# Mutating a nanobody against an Imm27 family immunity protein

The target, an Imm27 family immunity protein from Rufibacter sediminis: MRSLYKISLSGRMKLKKEEKELIGHWRVDGMLMKLDDVSQRIKELTESHLLKIATDESGWKVLYKDQEDGRFWELVYSESQMHGGGAPTLVHLSEAEAKESYMVVS

The starting nanobody: QVQLQESGGGLVQAGGSLRLSCAASGSIADAEFETWYRQAPGKQREWVATMINSGNIRYASSVEGRFTLSRDNAKNTVYLQMNSLKPEDTAVYYCNLEKDSTLYWGQGTQVTVSS

The predicted pose of the binder on its target:
């Protein structure tokens, strides 16, 4: 009864090996602007699954680590000029990229 | 569900200052972004400044150094302090709030800067 939905929800709450980038968008829903399903998945992942490691110097980019497979992910906000702070994007970073951006501070 | 009310606009001479307020009908403590936009007649809406939940702020280059964004969570209010105003700052100023994955807009307040 619930196993298919539970498996689907579990898959949504984990990042697959082939995923490298999740790009969120704003959408019109009736009279409101709301974050799309990808954006909501990004929020859920960053709140419940991914471990926050660091914030960049600006405070607008956040480094996360997936403790199941050790991959690094960066949360950014793009296109903010049009809709608030922008929709979230979650981008895979290699370990070298993560070190360059977050461990080497001038 | 959240209603935003801008205030503090008006007519001011170039070089002057104004402080805009954006009062929310509910808590803003958990809002993801608080943003000001402006729109002059016949022009596209222009981003002015955004504060992210962590408190970090970005400004448009046209206003950086002159405008300061702040908030008071106890009063559920966001402020835009505008100094060294120029005629090109003349516009309707709108506040915007992202809360619970939803954008909310105020109705705007007019700022007119005379030369």
């Amino acid at each position: 009864m619930r196993s298919l939905y539970k498996i689907s929800l579990s898959g949504r709450m984990k990042l697959k090996k082939e995923e490298k980038e999740l790009i969120g968008h704003w959408r019109v829903d009736g009279m409101l602007m709301k974050l799309d399903d990808v954006s909501q998945r990004i929020k859920e992942l960053t709140e419940s699954h991914l471990l926050k490691i660091a914030t960049d110097e600006s405070g607008w980019k956040v480094l996360y680590k997936d403790q199941e497979d050790g991959r690094f992910w960066e949360l950014v906000y793009s296109e903010s000029q049009m809709h608030g702070g922008g929709a979230p994007t979650l981008v895979h970073l290699s370990e070298a990229e993560a070190k360059e951006s977050y461990m080497v501070v001038s | 569900q959240v209603q935003l009310q801008e205030s503090g606009g008006g007519l001011v001479q170039a070089g002057g200052s104004l402080r805009l307020s954006c009062a929310a009908s509910g808590s803003i403590a958990d809002a993801e972004f608080e943003t000001w936009y402006r729109q002059a007649p016949g022009k596209q809406r222009e981003w002015v400044a955004t504060m992210i939940n962590s408190g970090n702020i970005r400004y448009a280059s046209s206003v950086e150094g002159r405008f300061t964004l702040s908030r008071d969570n106890a009063k559920n209010t966001v402020y835009l302090q505008m100094n060294s105003l120029k005629p090109e700052d003349t516009a309707v100023y709108y506040c915007n709030l992202e809360k619970d994955s939803t954008l909310y807009w105020g109705q705007g307040t007019q700022v007119t800067v005379s030369s």

The site includes the target's strand residues W26, L32 to L35 and Y77, its helix residues S39, Q40 and K43, and its loop stretches E57 to W60 and S80 to G86. The binder meets it with framework residues and all three binding loops, CDR1 to CDR3. Numbering is sequential along each chain and follows no antibody scheme.

All structures and binding effects here are computed predictions, and none is measured. Each round mutates the baseline, the best design so far.

## Round 1: E98F

Problem: What happens when glutamate 98 in the binder's CDR3 becomes phenylalanine?

Solution: Predicted binding is weaker, and the baseline stays. Binder E98 rests against target W26 and forms a salt bridge with target K43. The mutant cannot be placed reliably, so crowding by the large ring is only a possible cause.

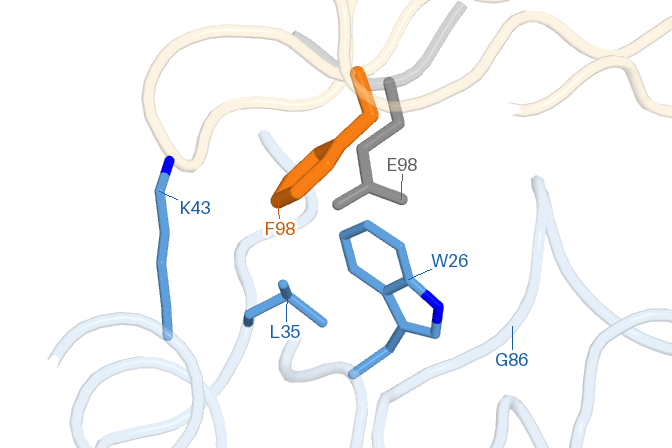
E98F near target W26, L35 and K43, with the old side chain gray, the new one orange and target residues blue. Here and below, any dashes link polar atoms that lie close in one sampled model; a bond that most other predictions lack is treated as absent in the text.

## Round 2: F33S

Problem: How does the binder fare with serine replacing phenylalanine in CDR1?

Solution: F33S underperforms in silico and is dropped. Binder F33 nestles against target W60, Y77 and G85. The mutant has no dependable model, but a small polar residue probably cannot fill this aromatic patch.

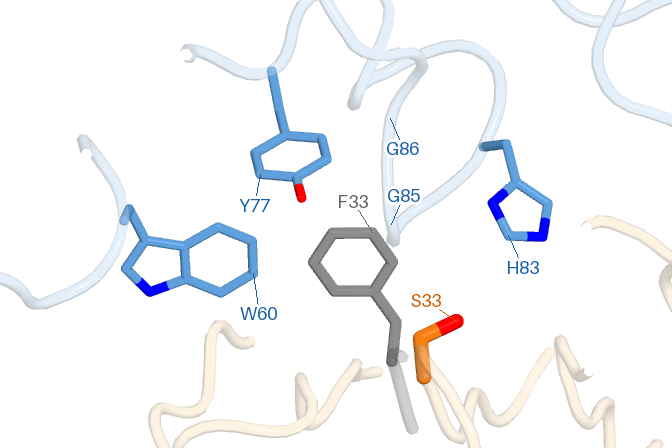
F33S beside target W60, Y77 and G85.

## Round 3: N56F and E98V

Problem: What follows from pairing phenylalanine in CDR2 with valine in CDR3?

Solution: The pair is predicted to bind more tightly and becomes the baseline. Binder N56 touches target G59, while F56 also covers target S58. Binder V98 keeps the contact with target W26 but gives up the salt bridge to K43.

Elsewhere, binder R58 gains a hydrogen bond to target S80, binder Y37 loses its bond to that residue's backbone, and binder L103 leaves target H83. Better nonpolar packing may explain the gain, though neither mutation can take the credit alone.

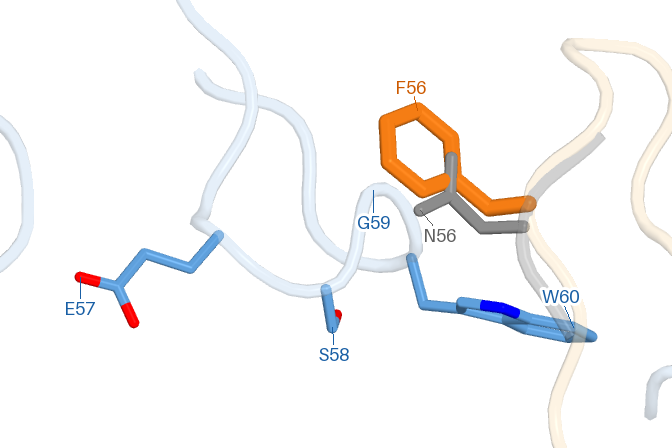
N56F beside target S58, G59 and W60.

## Round 4: I52Y

Problem: What does exchanging isoleucine for tyrosine in CDR2 do?

Solution: Predicted binding is far weaker, so the binder keeps I52, which lies against target W60 and Y77. No trustworthy arrangement emerges for the mutant; tyrosine may be too long to fit beside those rings.

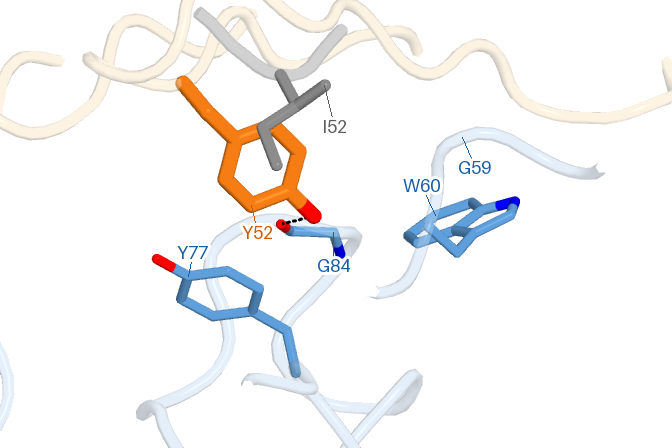
I52Y near target G59, W60 and Y77.

## Round 5: F56Y and L103V

Problem: How do tyrosine in CDR2 and valine in CDR3 perform together?

Solution: They underperform by a wide margin in silico, and neither is kept. In the baseline, binder F56 covers target S58 and G59, while binder L103 touches target W26 and M33 and shares a backbone hydrogen bond with the latter. The mutant's placement is uncertain, and the added hydroxyl, the shorter branched side chain or both could be responsible.

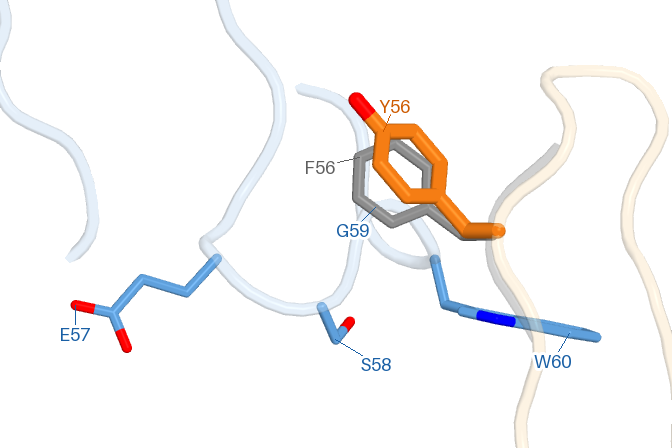
F56Y laid onto the earlier design's pose, near target S58, G59 and W60.

## Round 6: L103F

Problem: What if leucine 103 in the binder's CDR3 becomes phenylalanine?

Solution: The mutant is predicted to bind much more weakly and is discarded. Its contacts cannot be assigned with confidence. A rigid ring may crowd target W26 and M33, disturbing the backbone pairing that leucine allows.

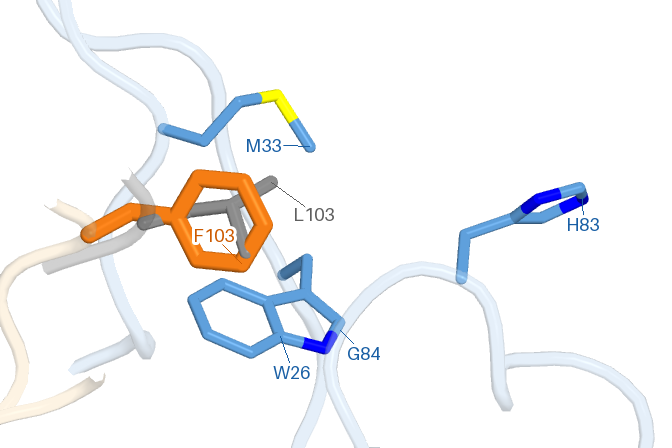
L103F beside target W26, M33 and H83.

## Round 7: F56I

Problem: How does isoleucine compare with phenylalanine at binder position 56 in CDR2?

Solution: It underperforms heavily in silico, so F56 stays. Isoleucine touches target G59 but no longer S58, and binder R58 loses its hydrogen bond to target S80. New contacts from binder F33 to target G84 and from binder Y37 to target M82 do not compensate. A flat ring plausibly covers this stretch of loop better than a branched chain, since glycine leaves the backbone accessible.

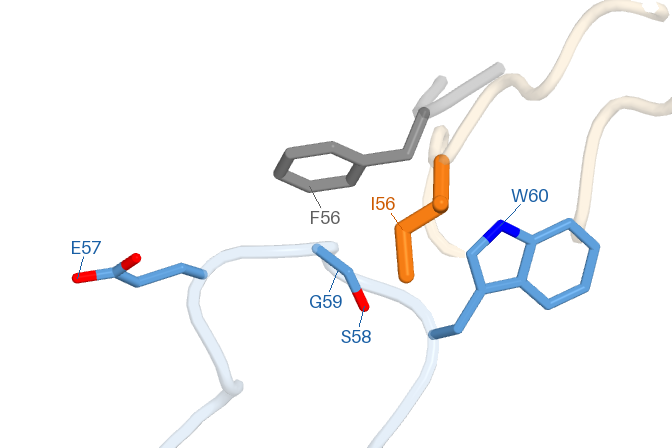
F56I alongside target S58, G59 and W60.

## Round 8: S101L

Problem: What is the effect of replacing serine with leucine in CDR3?

Solution: Predicted binding is stronger, and S101L joins the baseline. Like serine, leucine touches target L35 and hydrogen-bonds to it backbone to backbone, but it also reaches Q40 and K43 on the target's helix. These polar residues have carbon-rich stems, which probably give leucine a useful surface. Meanwhile, binder T35 meets target G84, and binder R58 loses its bond to target S80.

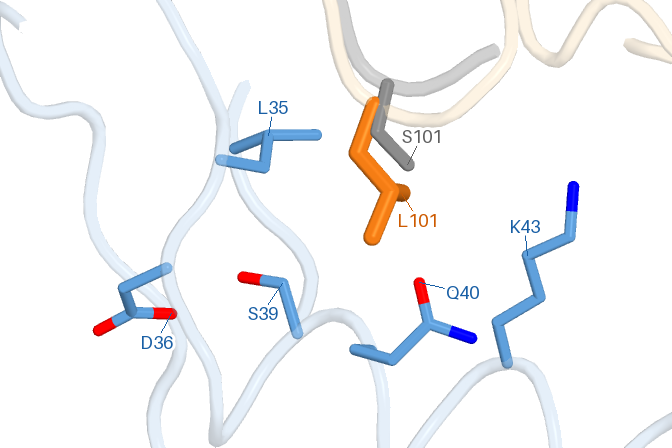
S101L with target L35, Q40 and K43.

## Round 9: I52T and S54A

Problem: What comes of placing threonine and alanine in CDR2?

Solution: This design is predicted to bind more weakly and is set aside. Binder T52 retains target W60 but loses Y77. Binder S54 only grazes target K52 and G59, and alanine makes no lasting contact. Losing packing with nothing in return may be the cost, but the mutations' effects cannot be separated.

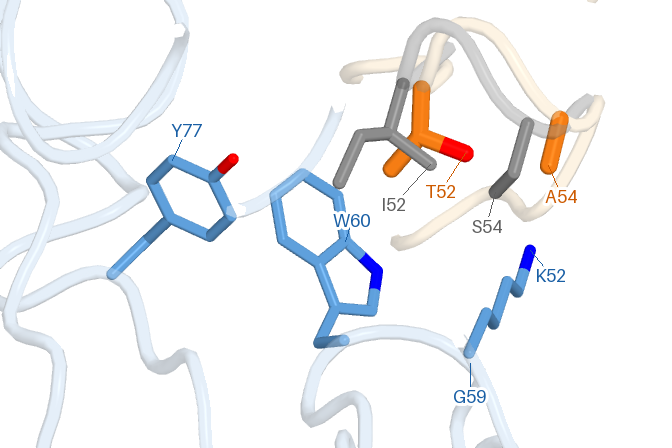
I52T and S54A near target K52, G59, W60 and Y77.

## Round 10: T50I

Problem: How does the binder respond when threonine in CDR2 becomes isoleucine?

Solution: T50I underperforms in silico, leaving the baseline unchanged. Both side chains touch target W60. Isoleucine also reaches target G84, while binder T35 loses that same contact. The larger residue may simply displace a neighbor in a tight space.

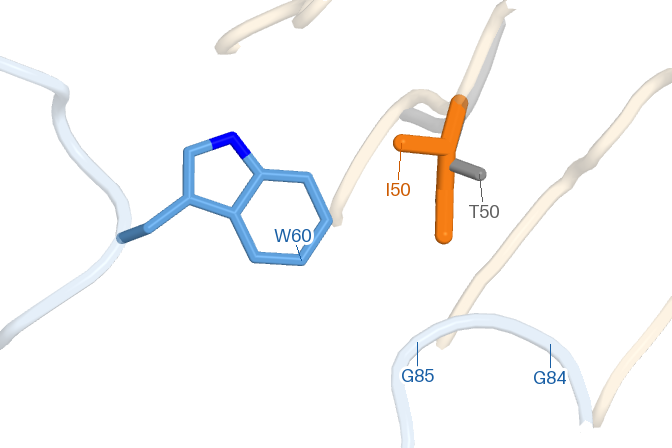
T50I beside target W60, G84 and G85.

## Round 11: F33Y and T50N

Problem: What happens with tyrosine in CDR1 and asparagine in CDR2?

Solution: Predicted binding is weaker, and both are dropped. Binder Y33 keeps target Y77 and hydrogen-bonds to the backbone of target G86, but loses W60 and G85. Binder N50 still touches target W60. Binder I52 also parts from target Y77, while binder Y37 gains target H83. The new hydrogen bond may not repay the lost aromatic packing, although T50N could contribute too.

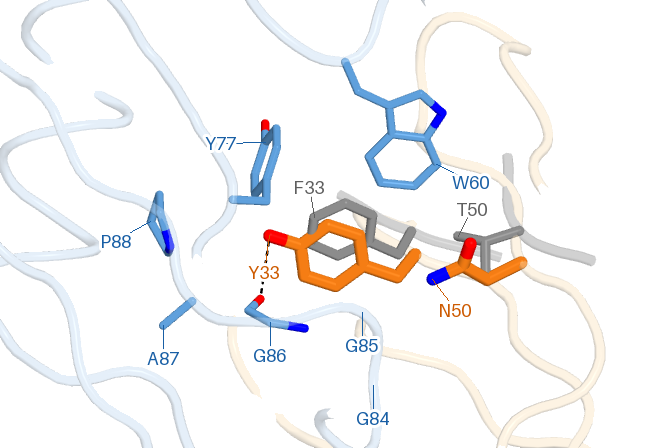
F33Y and T50N with target W60, Y77, G85 and G86.

## Round 12: L103I

Problem: What does swapping leucine for its isomer do at binder position 103 in CDR3?

Solution: The mutant is predicted to bind far more weakly, so leucine remains. The contacts do not explain this: isoleucine preserves the packing against target W26 and M33 and the backbone bond, and adds target H83. Branching next to the backbone, at the beta carbon, may introduce strain.

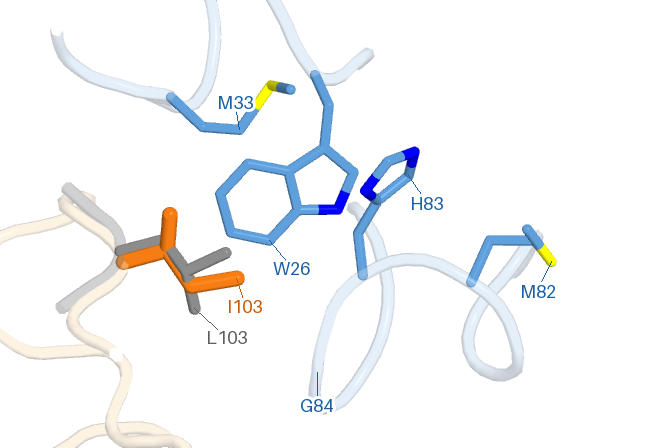
L103I near target W26, M33 and H83.

## Round 13: V98E and L101S

Problem: How does the baseline fare with its original CDR3 residues restored?

Solution: It underperforms sharply in silico, so the binder keeps V98 and L101. Glutamate still touches target W26 and regains the salt bridge to target K43, while serine holds target L35 but loses Q40 and K43. The salt bridge appears not to make up for the lost helix packing. Round 8 supports a role for leucine, but valine's share is not isolated.

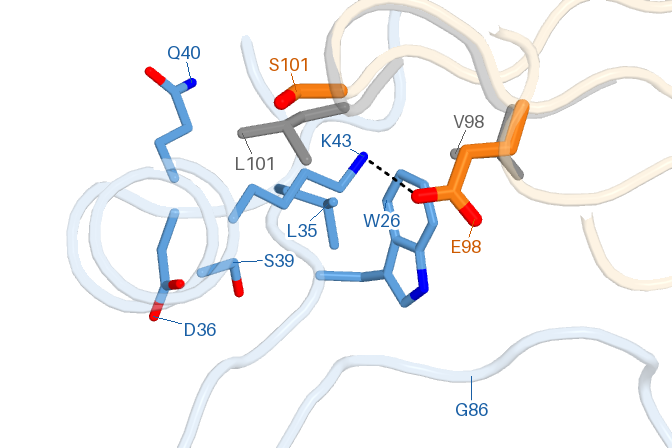
V98E and L101S with target W26, L35, Q40 and K43.

## Round 14: E32W and R58W

Problem: What if tryptophans replace charged residues in CDR1 and CDR2?

Solution: Predicted binding is much weaker, and the baseline stands. Binder E32 forms a salt bridge with target K43, and binder R58 leans on target W60. The mutant settles into no convincing position, so lost charge or added bulk at either site could be the cause.

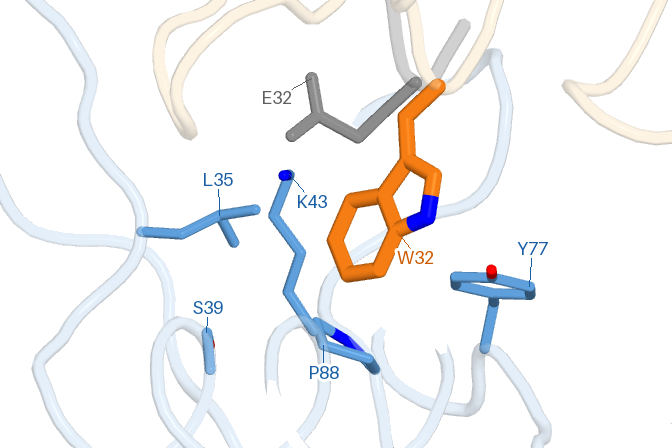
E32W near target S39, K43 and Y77.

## Round 15: L103S

Problem: How does a small, polar serine perform at binder position 103 in CDR3?

Solution: Predicted binding is about the same, and the baseline keeps leucine. Serine maintains the contacts with target W26 and M33, including the backbone bond, and also touches and hydrogen-bonds to target H83. This suggests that undisturbed backbone pairing matters more here than a large nonpolar side chain.

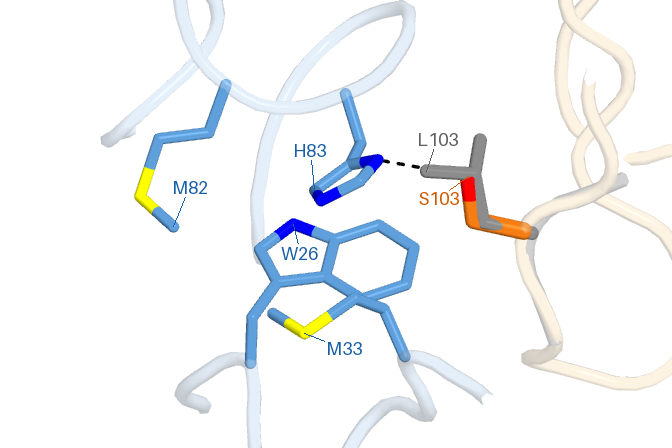
L103S beside target W26, M33 and H83.

## Round 16: I52N

Problem: What results when isoleucine 52 in the binder's CDR2 becomes asparagine?

Solution: I52N outperforms the baseline in silico and is carried forward. Asparagine gives up target Y77, stays against W60 and forms a hydrogen bond to the backbone of target G59. Binder F56 now reaches target W60 as well. The compact amide seems to supply a bond that threonine does not make, without the bulk of tyrosine.

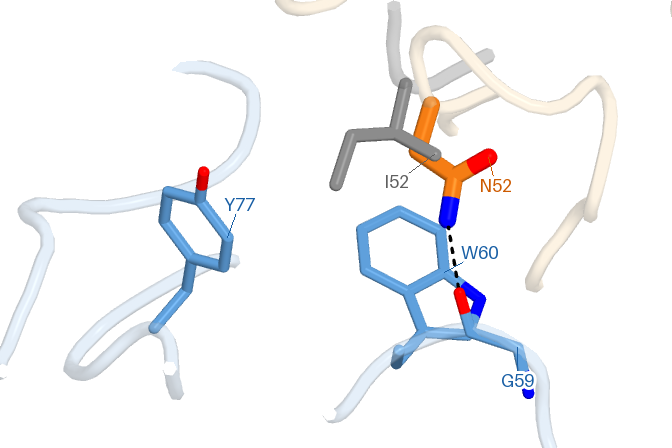
I52N with target G59, W60 and Y77.

## Round 17: N96Q

Problem: What does lengthening asparagine to glutamine in CDR3 do?

Solution: The mutant roughly matches the baseline in silico and is not adopted. Binder N96 only brushes target G84, whereas glutamine hydrogen-bonds to its backbone. Binder L103 gains target H83, but binder W47 loses target Q81 and binder F56 loses target W60. The gains and losses may cancel.

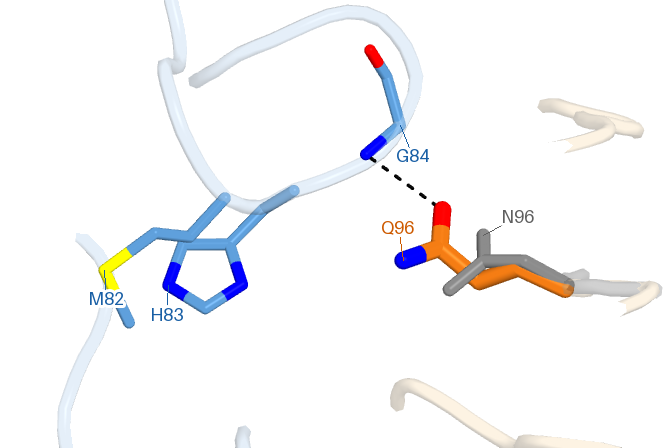
N96Q beside target M82, H83 and G84.

## Round 18: T102V and L103A

Problem: How do valine and alanine fare as neighbors in CDR3?

Solution: The pair is predicted to bind about as tightly as the baseline, which stays. Binder V102 keeps target K34 but loses L32. Binder A103 no longer packs against target M33, yet retains the backbone bond to it and the contact with target W26. Again, the backbone pairing appears to tolerate a small side chain.

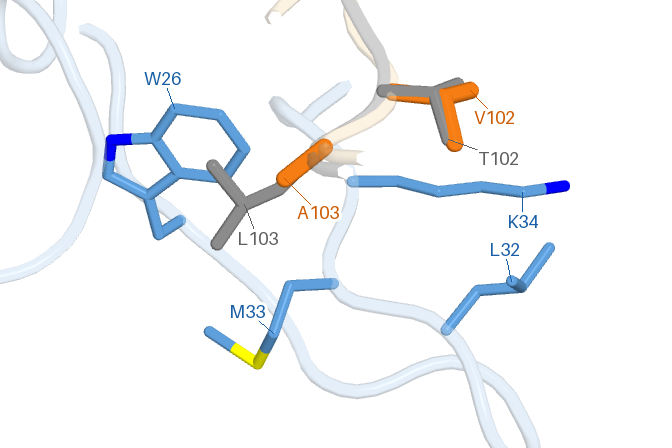
T102V and L103A with target W26, L32, M33 and K34.

## Round 19: I57V

Problem: What follows from shortening isoleucine to valine in CDR2?

Solution: Predicted binding is essentially unchanged, and the binder keeps I57. Either residue only skims target W60, so the removed carbon probably does little at the interface.

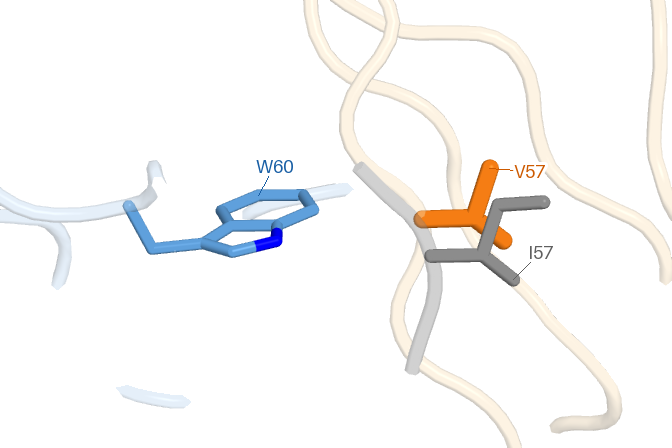
I57V near target W60.

## The resulting design: I52N, N56F, E98V and S101L

The best design overall: QVQLQESGGGLVQAGGSLRLSCAASGSIADAEFETWYRQAPGKQREWVATMNNSGFIRYASSVEGRFTLSRDNAKNTVYLQMNSLKPEDTAVYYCNLVKDLTLYWGQGTQVTVSS

It far outperforms the starting nanobody in silico, and its interface is predicted with moderate confidence.

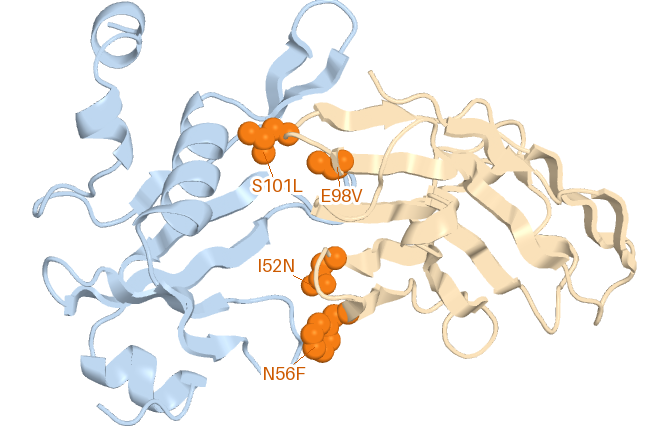
The whole final complex, with the target pale blue, the binder pale orange and the side chains that differ from the start as orange spheres.

## What this target wants from a binder

Around target W60 and its loop, the predictions favor phenylalanine at binder positions 33 and 56, with asparagine at 52 to bond to the backbone of target G59. Binder T50 and R58 complete the packing on target W60, while the binder's framework residues Y37 and W47 meet the target loop containing Q81 and G84.

At the target's helix, they favor leucine at binder position 101, spanning target L35, Q40 and K43. The best design also has a compact valine at 98 against target W26 and a glutamate at 32 paired with target K43, though neither is tested alone. Binder positions 101 and 103 bond through their backbones to target L35 and M33, and 103 accepts leucine, serine or, alongside T102V, alanine.

The predictions disfavor the aromatic rings tried at binder positions 52, 98 and 103, isoleucine at 50, 56 and 103, and serine at 33. Overall, they favor side chains shaped to their particular spot over extra bulk or extra contacts.